Shaping a minibinder for a bacterial glutamine amidohydrolase

How can one small protein satisfy oily side chains, acidic groups and backbone in need of hydrogen bonds, all on the same surface? That is the problem posed by this site on a bacterial protein N-terminal glutamine amidohydrolase. All structures and binding effects here are predicted by computer, and none is measured in an experiment.

Target sequence: MNTTLLKKCRYWPFYCEENVWSLCQAACGQPVDARAVVVTGQDGPVAFLRQRALPAEECILTWDYHVFLLFREPHRSWKVFDPDTILPQPCSADVYALGSFPDLDPTASGYRPRFRCVEASLYVKTFCSDRRHMRDASGQYFQTPPPWPTVGHGHNLDRLIDMSDPFVGEILDDKEFRLQFGENTP

Starting binder, 68 residues: MTKIEKLIEKIKEYAKENGIDVPESMLIMVEQILKKFSGNFSVAFADGIKLSVDDGEVKVSITKKKKK

Modelled complex:
Amino acid sequence: MNTTLLKKCRYWPFYCEENVWSLCQAACGQPVDARAVVVTGQDGPVAFLRQRALPAEECILTWDYHVFLLFREPHRSWKVFDPDTILPQPCSADVYALGSFPDLDPTASGYRPRFRCVEASLYVKTFCSDRRHMRDASGQYFQTPPPWPTVGHGHNLDRLIDMSDPFVGEILDDKEFRLQFGENTP
Amino acid sequence: MTKIEKLIEKIKEYAKENGIDVPESMLIMVEQILKKFSGNFSVAFADGIKLSVDDGEVKVSITKKKKK
Repeated sequence: MNTTLLKKCRYWPFYCEENVWSLCQAACGQPVDARAVVVTGQDGPVAFLRQRALPAEECILTWDYHVFLLFREPHRSWKVFDPDTILPQPCSADVYALGSFPDLDPTASGYRPRFRCVEASLYVKTFCSDRRHMRDASGQYFQTPPPWPTVGHGHNLDRLIDMSDPFVGEILDDKEFRLQFGENTP
Repeated sequence: MTKIEKLIEKIKEYAKENGIDVPESMLIMVEQILKKFSGNFSVAFADGIKLSVDDGEVKVSITKKKKK
């Protein structure tokens, strides 16, 4: 994987699903196995560490959802590229998981991550958003939208976020994600 | 009172004063994370308001963290 190409992909804060759409397009042109990964909490929002804040500093935050790129070069371990992490990039899937998702006991397990892993070319073909989730009832954006056109026609982000909807990709909990993409993956 | 207990109380006070809903499960989650870290910390609320601890002082900053 030419990581310089990933770092040059267009970026807009708060629009991670579109950022990863661009990353998936770049990955499809490379000899890699790649996924768009949508992450939510097991019961609502997901707890995150080491996500970009202004200024860049350590914080505990929750996302309703987040999206990152997961990829593997031939005969290499799985790596993550997340434009919003302050972790070194790219990093191994294990480093990303341990650095991003706090270890929570059962009293807070609803904040542990749950993942939808979509093959990159399928994500590029399938994802669409008209950004309705970023507008209030009056039509005002919660966050300044990207200066470029929306991806595709319509809006299917809600299905990607709903981990009970089979839709596309593979749904994994945090243990299954680590087992499948961790350092000892054949 | 520990630094973590002081921070949790400040979060509760701030939330009450500003009408922010902070579920008990969220406070439990925050406490577990803070026990594992020894440095400066911040906690972000759903509306993008963030509290941080720096040498025992709670600081407030605003970052818009509305839906993506």

At the start, the binder's second helix lies against target L104, T107 and Y111, and its first strand pairs with the target backbone at I60. Its lysine-rich tail reaches target F14, W63 and Y65. Every mutation is made in the binder, and each variant is compared with the working design, the best one so far.

1. Q: What happens with M26->A + I33->V + K50->Y + K65->E? A: The variant scores below the starting design, and the model cannot place it reliably. In the original binder, helix residue M26 touches target Y111 and I33 rests on target I60, P102 and L104. Strand residue K50 forms a salt bridge with target E57, and tail residue K65 meets target F14. Smaller hydrophobic groups and lost positive charge could both matter, but their effects cannot be separated.

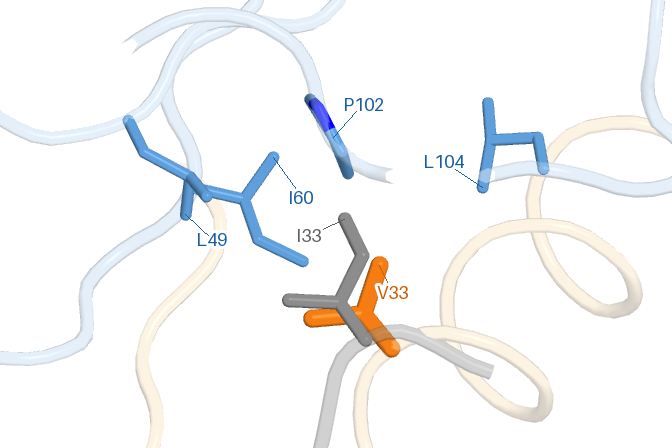
I33->V near target L49, I60, P102 and L104, with the old side chain gray, the new one orange and target residues blue, as in all the close-ups. Only one of the repeated predictions is pictured each time, with dashes for its possible hydrogen bonds; the description keeps to bonds found in a majority of the models.

2. Q: How does I28->P + M29->T + K66->Q fare? A: It is less likely to bind, by the model, and yields no trustworthy pose. Beforehand, helix residue I28 contacts target T107 and M29 contacts target A47, L104 and Y111, while tail residue K66 only grazes the target. Proline may disrupt the helix, and threonine offers less hydrophobic surface than methionine, though neither is tested alone.

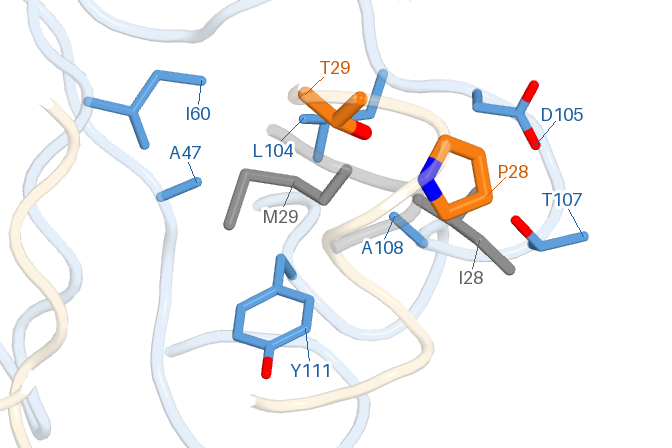
M29->T and I28->P near target A47, L104, T107 and Y111.

3. Q: What does F41->K do in the binder's first strand? A: Predicted binding is about unchanged, so the starting design stays. The phenylalanine has no stable target contact, and the lysine only brushes target E58, without a salt bridge. Binder F37 also picks up contact with E58, to no evident benefit.

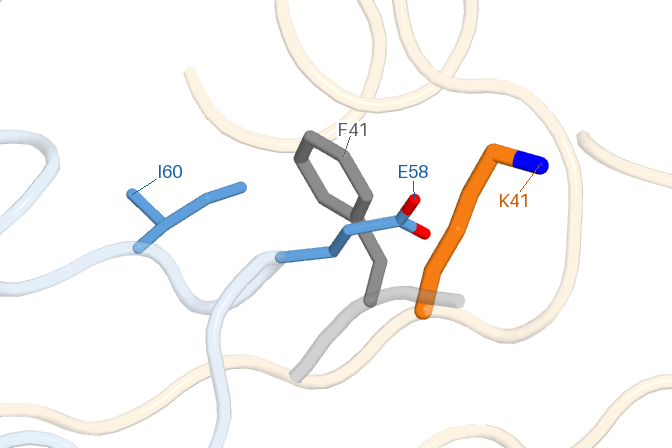
F41->K near target E58 and I60.

4. Q: And S42->Y, next along the strand? A: It scores level with the working design and is not kept. The tyrosine packs against target P55 and C59 and retains the backbone pairing with target I60, but the serine's hydrogen bond to the backbone of target E58 is gone. Gain and loss may cancel.

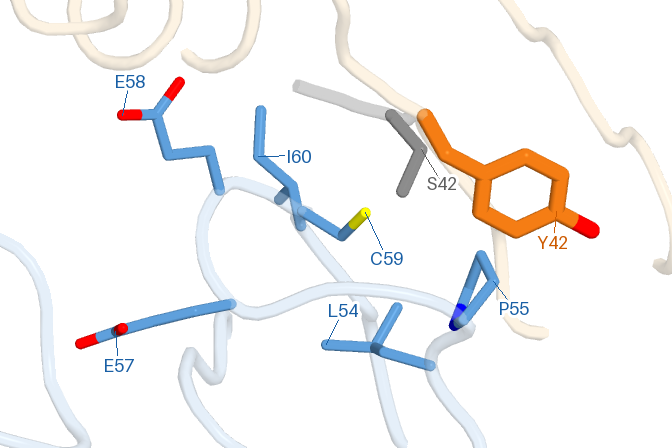
S42->Y near target P55, E58, C59 and I60.

5. Q: What comes of F41->M? A: The prediction hardly moves, and the working design stands. Where phenylalanine makes no lasting contact, methionine just skims target E58. Charged or oily, a long side chain seems to find little to hold here.

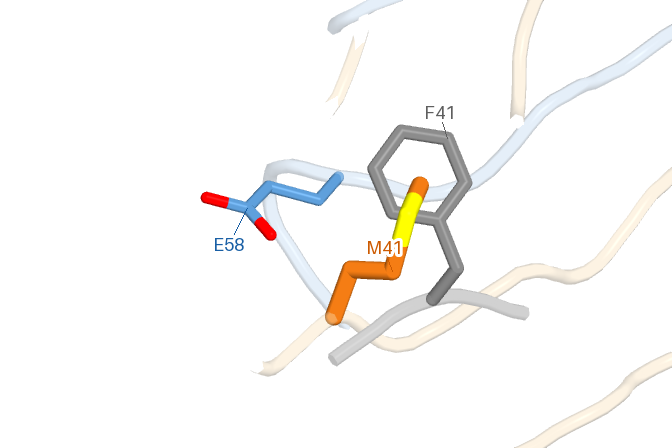
F41->M near target E58, with the old binder laid onto the new pose.

6. Q: How does the helix respond to I28->Y? A: This mutation is predicted to diminish binding and is dropped. Isoleucine sits against target T107, whereas the tyrosine variant has no dependable pose. There are therefore no new contacts from which to read a cause.

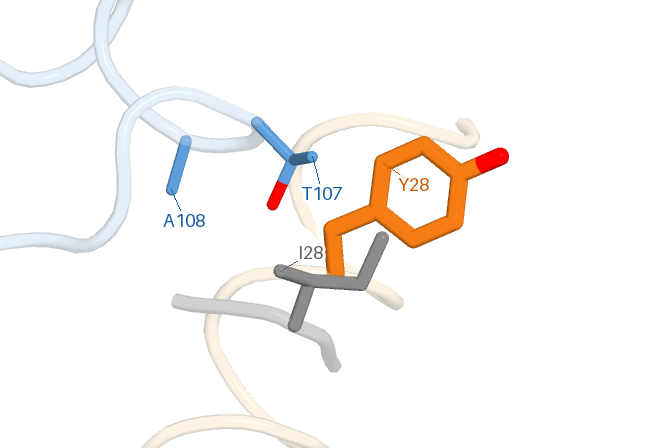
I28->Y near target T107 and A108.

7. Q: What about I4->T + M29->L + K68->Q? A: The variant scores above the starting design and becomes the working design. Position 4, in the first helix, makes no steady contact either way. Binder L29 keeps target L104 and Y111 but lets go of A47. At the tail's tip, Q68 retains the lysine's packing on target F14, C16, W63 and Y65 and its hydrogen bond to H66, while its backbone now pairs with target D64. The pose shifts, and binder S25 gains a backbone hydrogen bond to target Y111. A neutral amide may suit the aromatic pocket better than a charge, but no mutation can be credited alone.

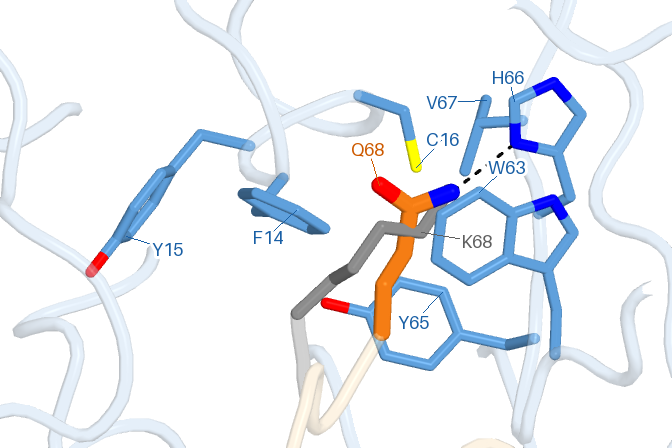
K68->Q among target F14, C16, W63, Y65 and H66.

8. Q: What follows from F41->G? A: Binding is predicted to rise, and the glycine is carried forward. Position 41 merely trades a faint touch on target E58 for one on C59, while binder L29 gains packing on target I60. Since lysine and methionine made no difference in the starting design, glycine's small size or flexibility may let the binder settle differently. The contacts do not establish this.

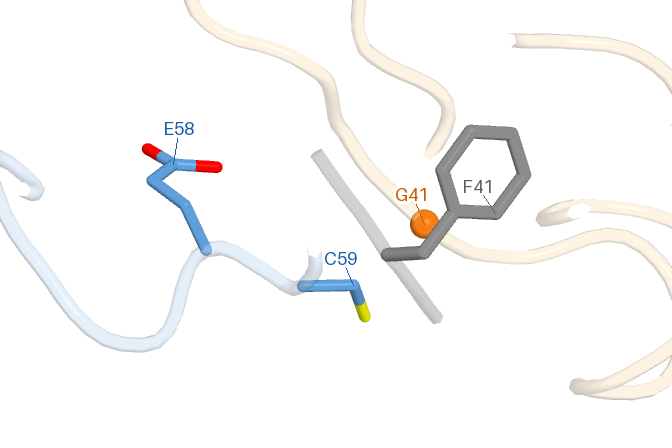
F41->G near target E58 and C59.

9. Q: What is the effect of K36->M in the second helix? A: The variant is about as likely to bind, by the model, and is set aside. The lysine's starting salt bridge with target D103 has already faded to a marginal contact. Methionine packs on target P102 instead, while binder Q32 loses its hydrogen bond to target T107. The positive charge appears dispensable here.

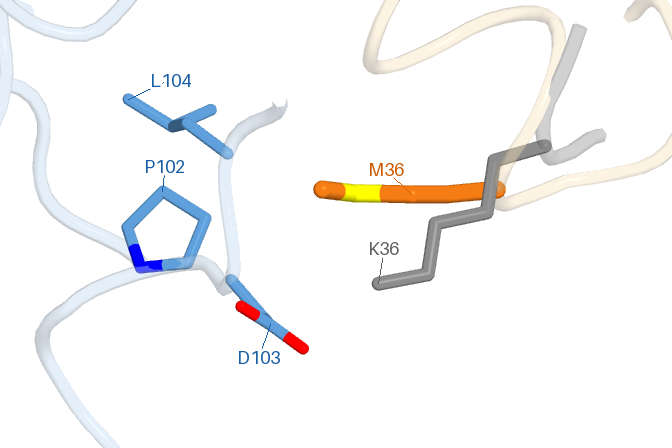
K36->M near target P102, D103 and L104.

10. Q: How does F45->L in the first strand compare? A: It scores far below the working design. Phenylalanine packs against target T62, which leucine scarcely reaches, and neighboring binder A46 loses contact with target W63. The broad ring probably helps seat this end of the strand, so being hydrophobic seems not to be enough.

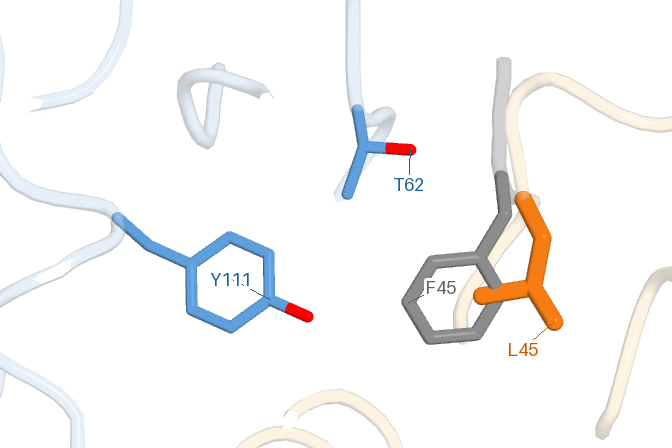
F45->L near target T62 and Y111.

11. Q: What does M26->Q bring to the second helix? A: It is predicted to boost binding and joins the working design. Both side chains make only glancing contact with target Y111, so the contacts do not explain the gain. A polar amide may simply suit the rim of the interface.

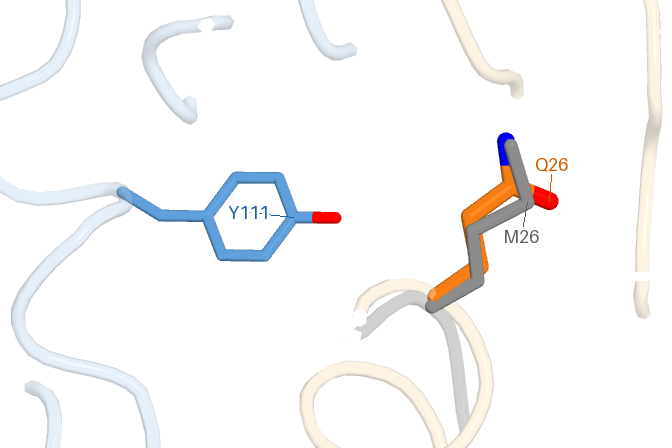
M26->Q near target Y111.

12. Q: Where does S25->Y + V43->A + A46->L + K65->A land? A: Below the working design. In the binder's helix, Y25 adds packing on target Y111, but in its strand A43 largely loses valine's contact with target I60. Just past the strand, L46 touches target W63 and D64 but lacks alanine's backbone hydrogen bonds to target T62. In the tail, A65 gives up packing on target F142. Weaker strand pairing is a plausible cause, although the mutations come together.

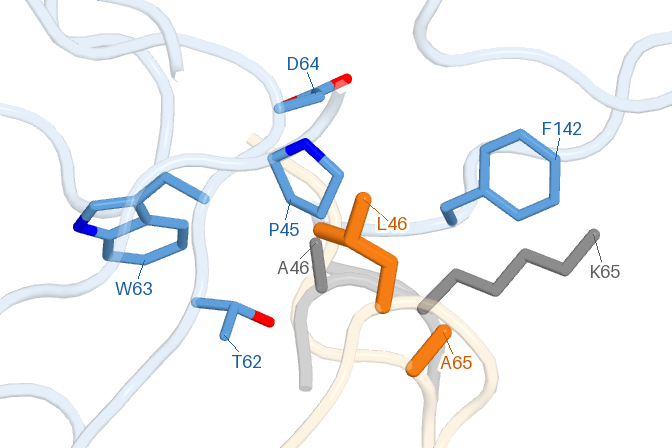
A46->L and K65->A near target T62, W63, D64 and F142.

13. Q: What does the model make of A44->M? A: It predicts no clear change, so alanine stays. The backbone at this binder strand position pairs with target I60 and T62 in both cases, and methionine adds packing on target L54 and P55. As at position 42, covering more of this region brings no predicted reward.

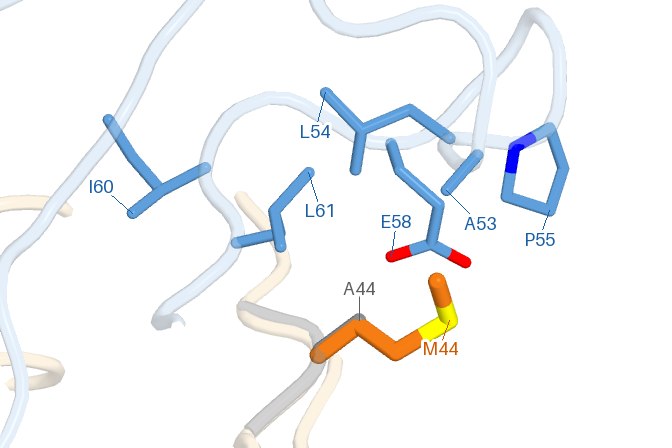
A44->M near target L54, P55, I60 and L61.

14. Q: How does I28->Y + F37->L + A44->F + K67->N turn out? A: It is less likely to bind, by the model. In the binder's helix, Y28 keeps target T107 but loses A108, and L37 meets target E58 as phenylalanine does. Strand residue F44 spreads over target L54, P55, C59 and L61 with its backbone pairing intact. In the tail, N67 moves to target F14, T62 and W63, abandoning lysine's salt bridge with target D64 and its packing on M134 and F142. That loss is one suspect, as is Y28, which fared poorly alone.

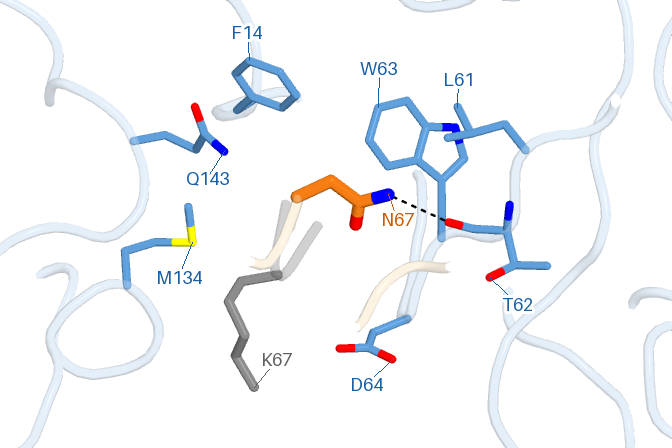
K67->N near target F14, T62, W63, D64 and M134.

15. Q: What happens with I28->T? A: The variant scores on a par with the working design, which keeps isoleucine. Threonine preserves the packing on target T107 and A108, perhaps because it has a similar branched shape. Binder S25 gains a hydrogen bond to target Y111 without shifting the outcome.

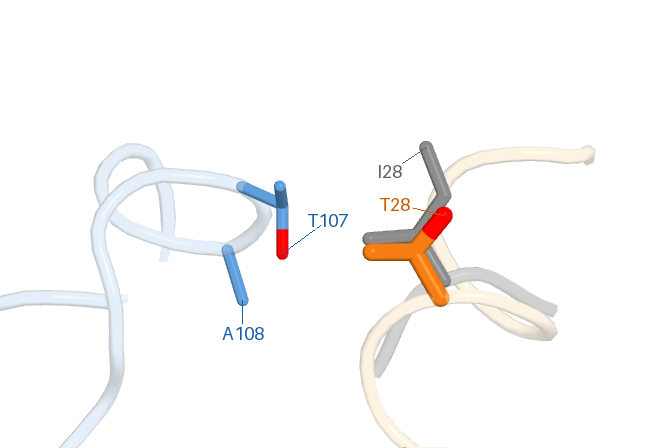
I28->T near target T107 and A108.

16. Q: What results from S25->V + Q32->Y + K67->N? A: The combination is predicted to diminish binding. In the binder's helix, V25 packs on target Y111 in place of a backbone hydrogen bond. Binder Y32 trades hydrogen bonds with target D105 and T107 for packing on I60, P102 and L104. Tail residue N67 keeps target M134 and F142 and bonds to the backbone of H133, but again lacks the salt bridge with D64. The added packing may not repay these polar losses.

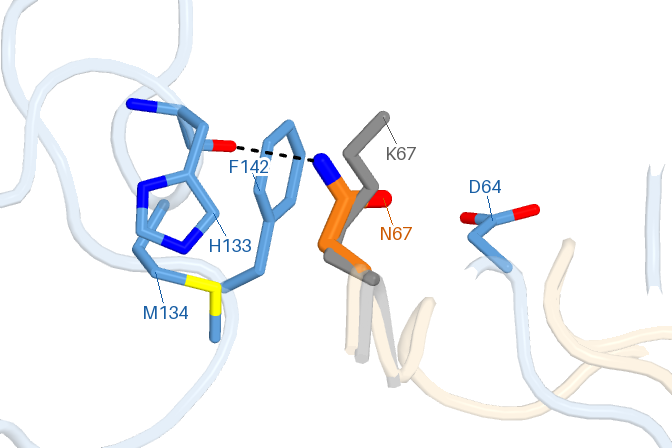
K67->N near target D64, H133, M134 and F142.

17. Q: With Q26 now in the binder, how does F45->L fare? A: It is far less likely to bind, by the model. Leucine again all but loses target T62. Binder A46 loses its backbone pairing with T62 and its contact with target W63, and binder V43 comes away from target I60. The repeat strengthens the inference that the ring supports the strand around it.

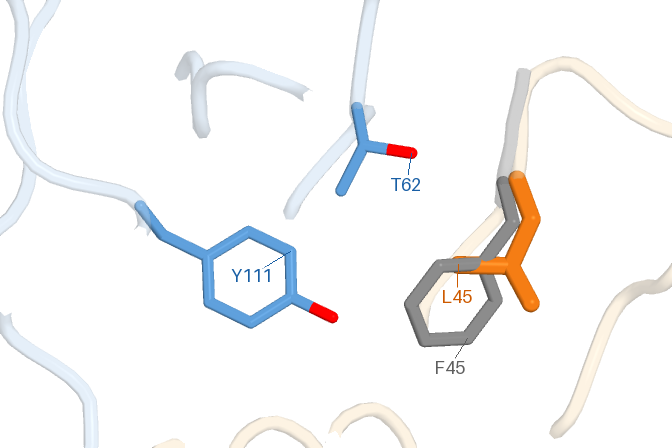
F45->L beside target T62 and Y111.

18. Q: What is the outcome of I28->F + Q32->N + K36->M + K66->L? A: The variant scores above the working design and replaces it. In the binder's helix, F28 keeps target T107 but not A108, and M36 only grazes target P102 and D103, losing lysine's backbone hydrogen bond to the latter. Binder N32 gives up target T107 but bonds to both the side chain and backbone of D105 and packs on L104. Tail residue L66 takes over lysine's contacts with target F14, L61 and W63, a natural setting for leucine. Elsewhere, binder L29 regains target A47 and binder S42 pairs with the backbone of target E58. The credit cannot be divided, but F28 suggests that tyrosine's trouble was not simply its ring.

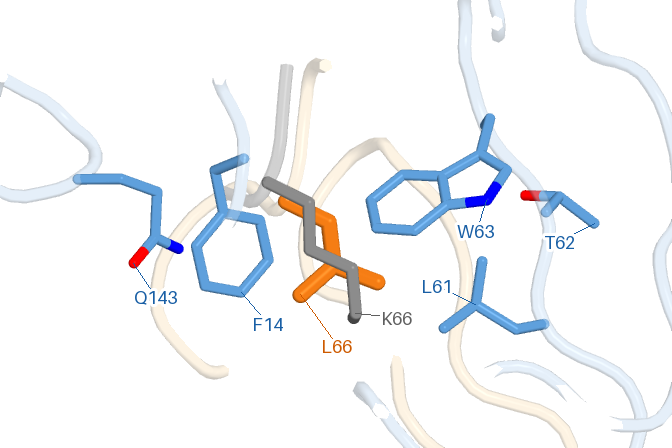
K66->L among target F14, L61, T62, W63 and Q143.

This variant is the overall best. It scores far above the start, with a confidently predicted interface, and carries I4->T + M26->Q + I28->F + M29->L + Q32->N + K36->M + F41->G + K66->L + K68->Q.

Final binder: MTKTEKLIEKIKEYAKENGIDVPESQLFLVENILKMFSGNGSVAFADGIKLSVDDGEVKVSITKKLKQ

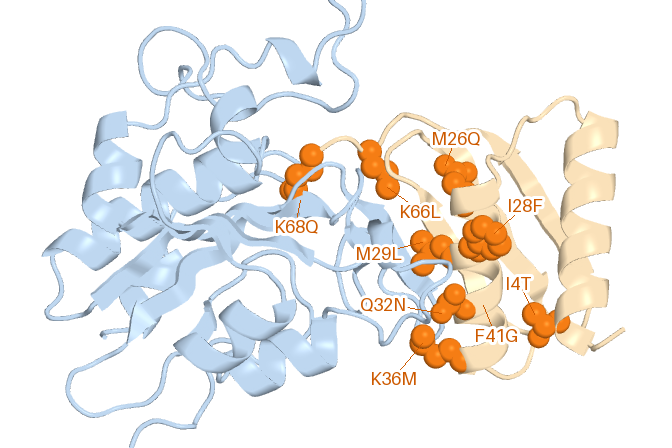
The whole final complex, with the target pale blue, the binder pale orange and side chains that differ from the start as orange spheres.

What does this target want? The predictions favor a binder strand whose backbone at positions 42, 44 and 46 pairs with target E58, I60 and T62. The clearest side-chain preference is phenylalanine at 45, against target T62, and glycine is favored at 41. In the binder's helix, the best design has hydrophobic L29 and I33 covering the patch around target I60, an amide at 32 for target D105, and polar Q26 at the rim. Its tail offers leucine at 66 to target F14, L61 and W63, lysine at 67 to target D64, and glutamine at 68 to the aromatic pocket by target H66. Apart from positions 26, 41 and 45, these choices rest on contacts and combined mutations.

The predictions argue against leucine at binder position 45 and tyrosine at 28. More tentatively, they disfavor proline in the helix, disturbing the backbone pairing at 46, and giving up the polar contacts at 32 and 67. Extra bulk at 42 or 44 adds contact but no predicted gain in binding.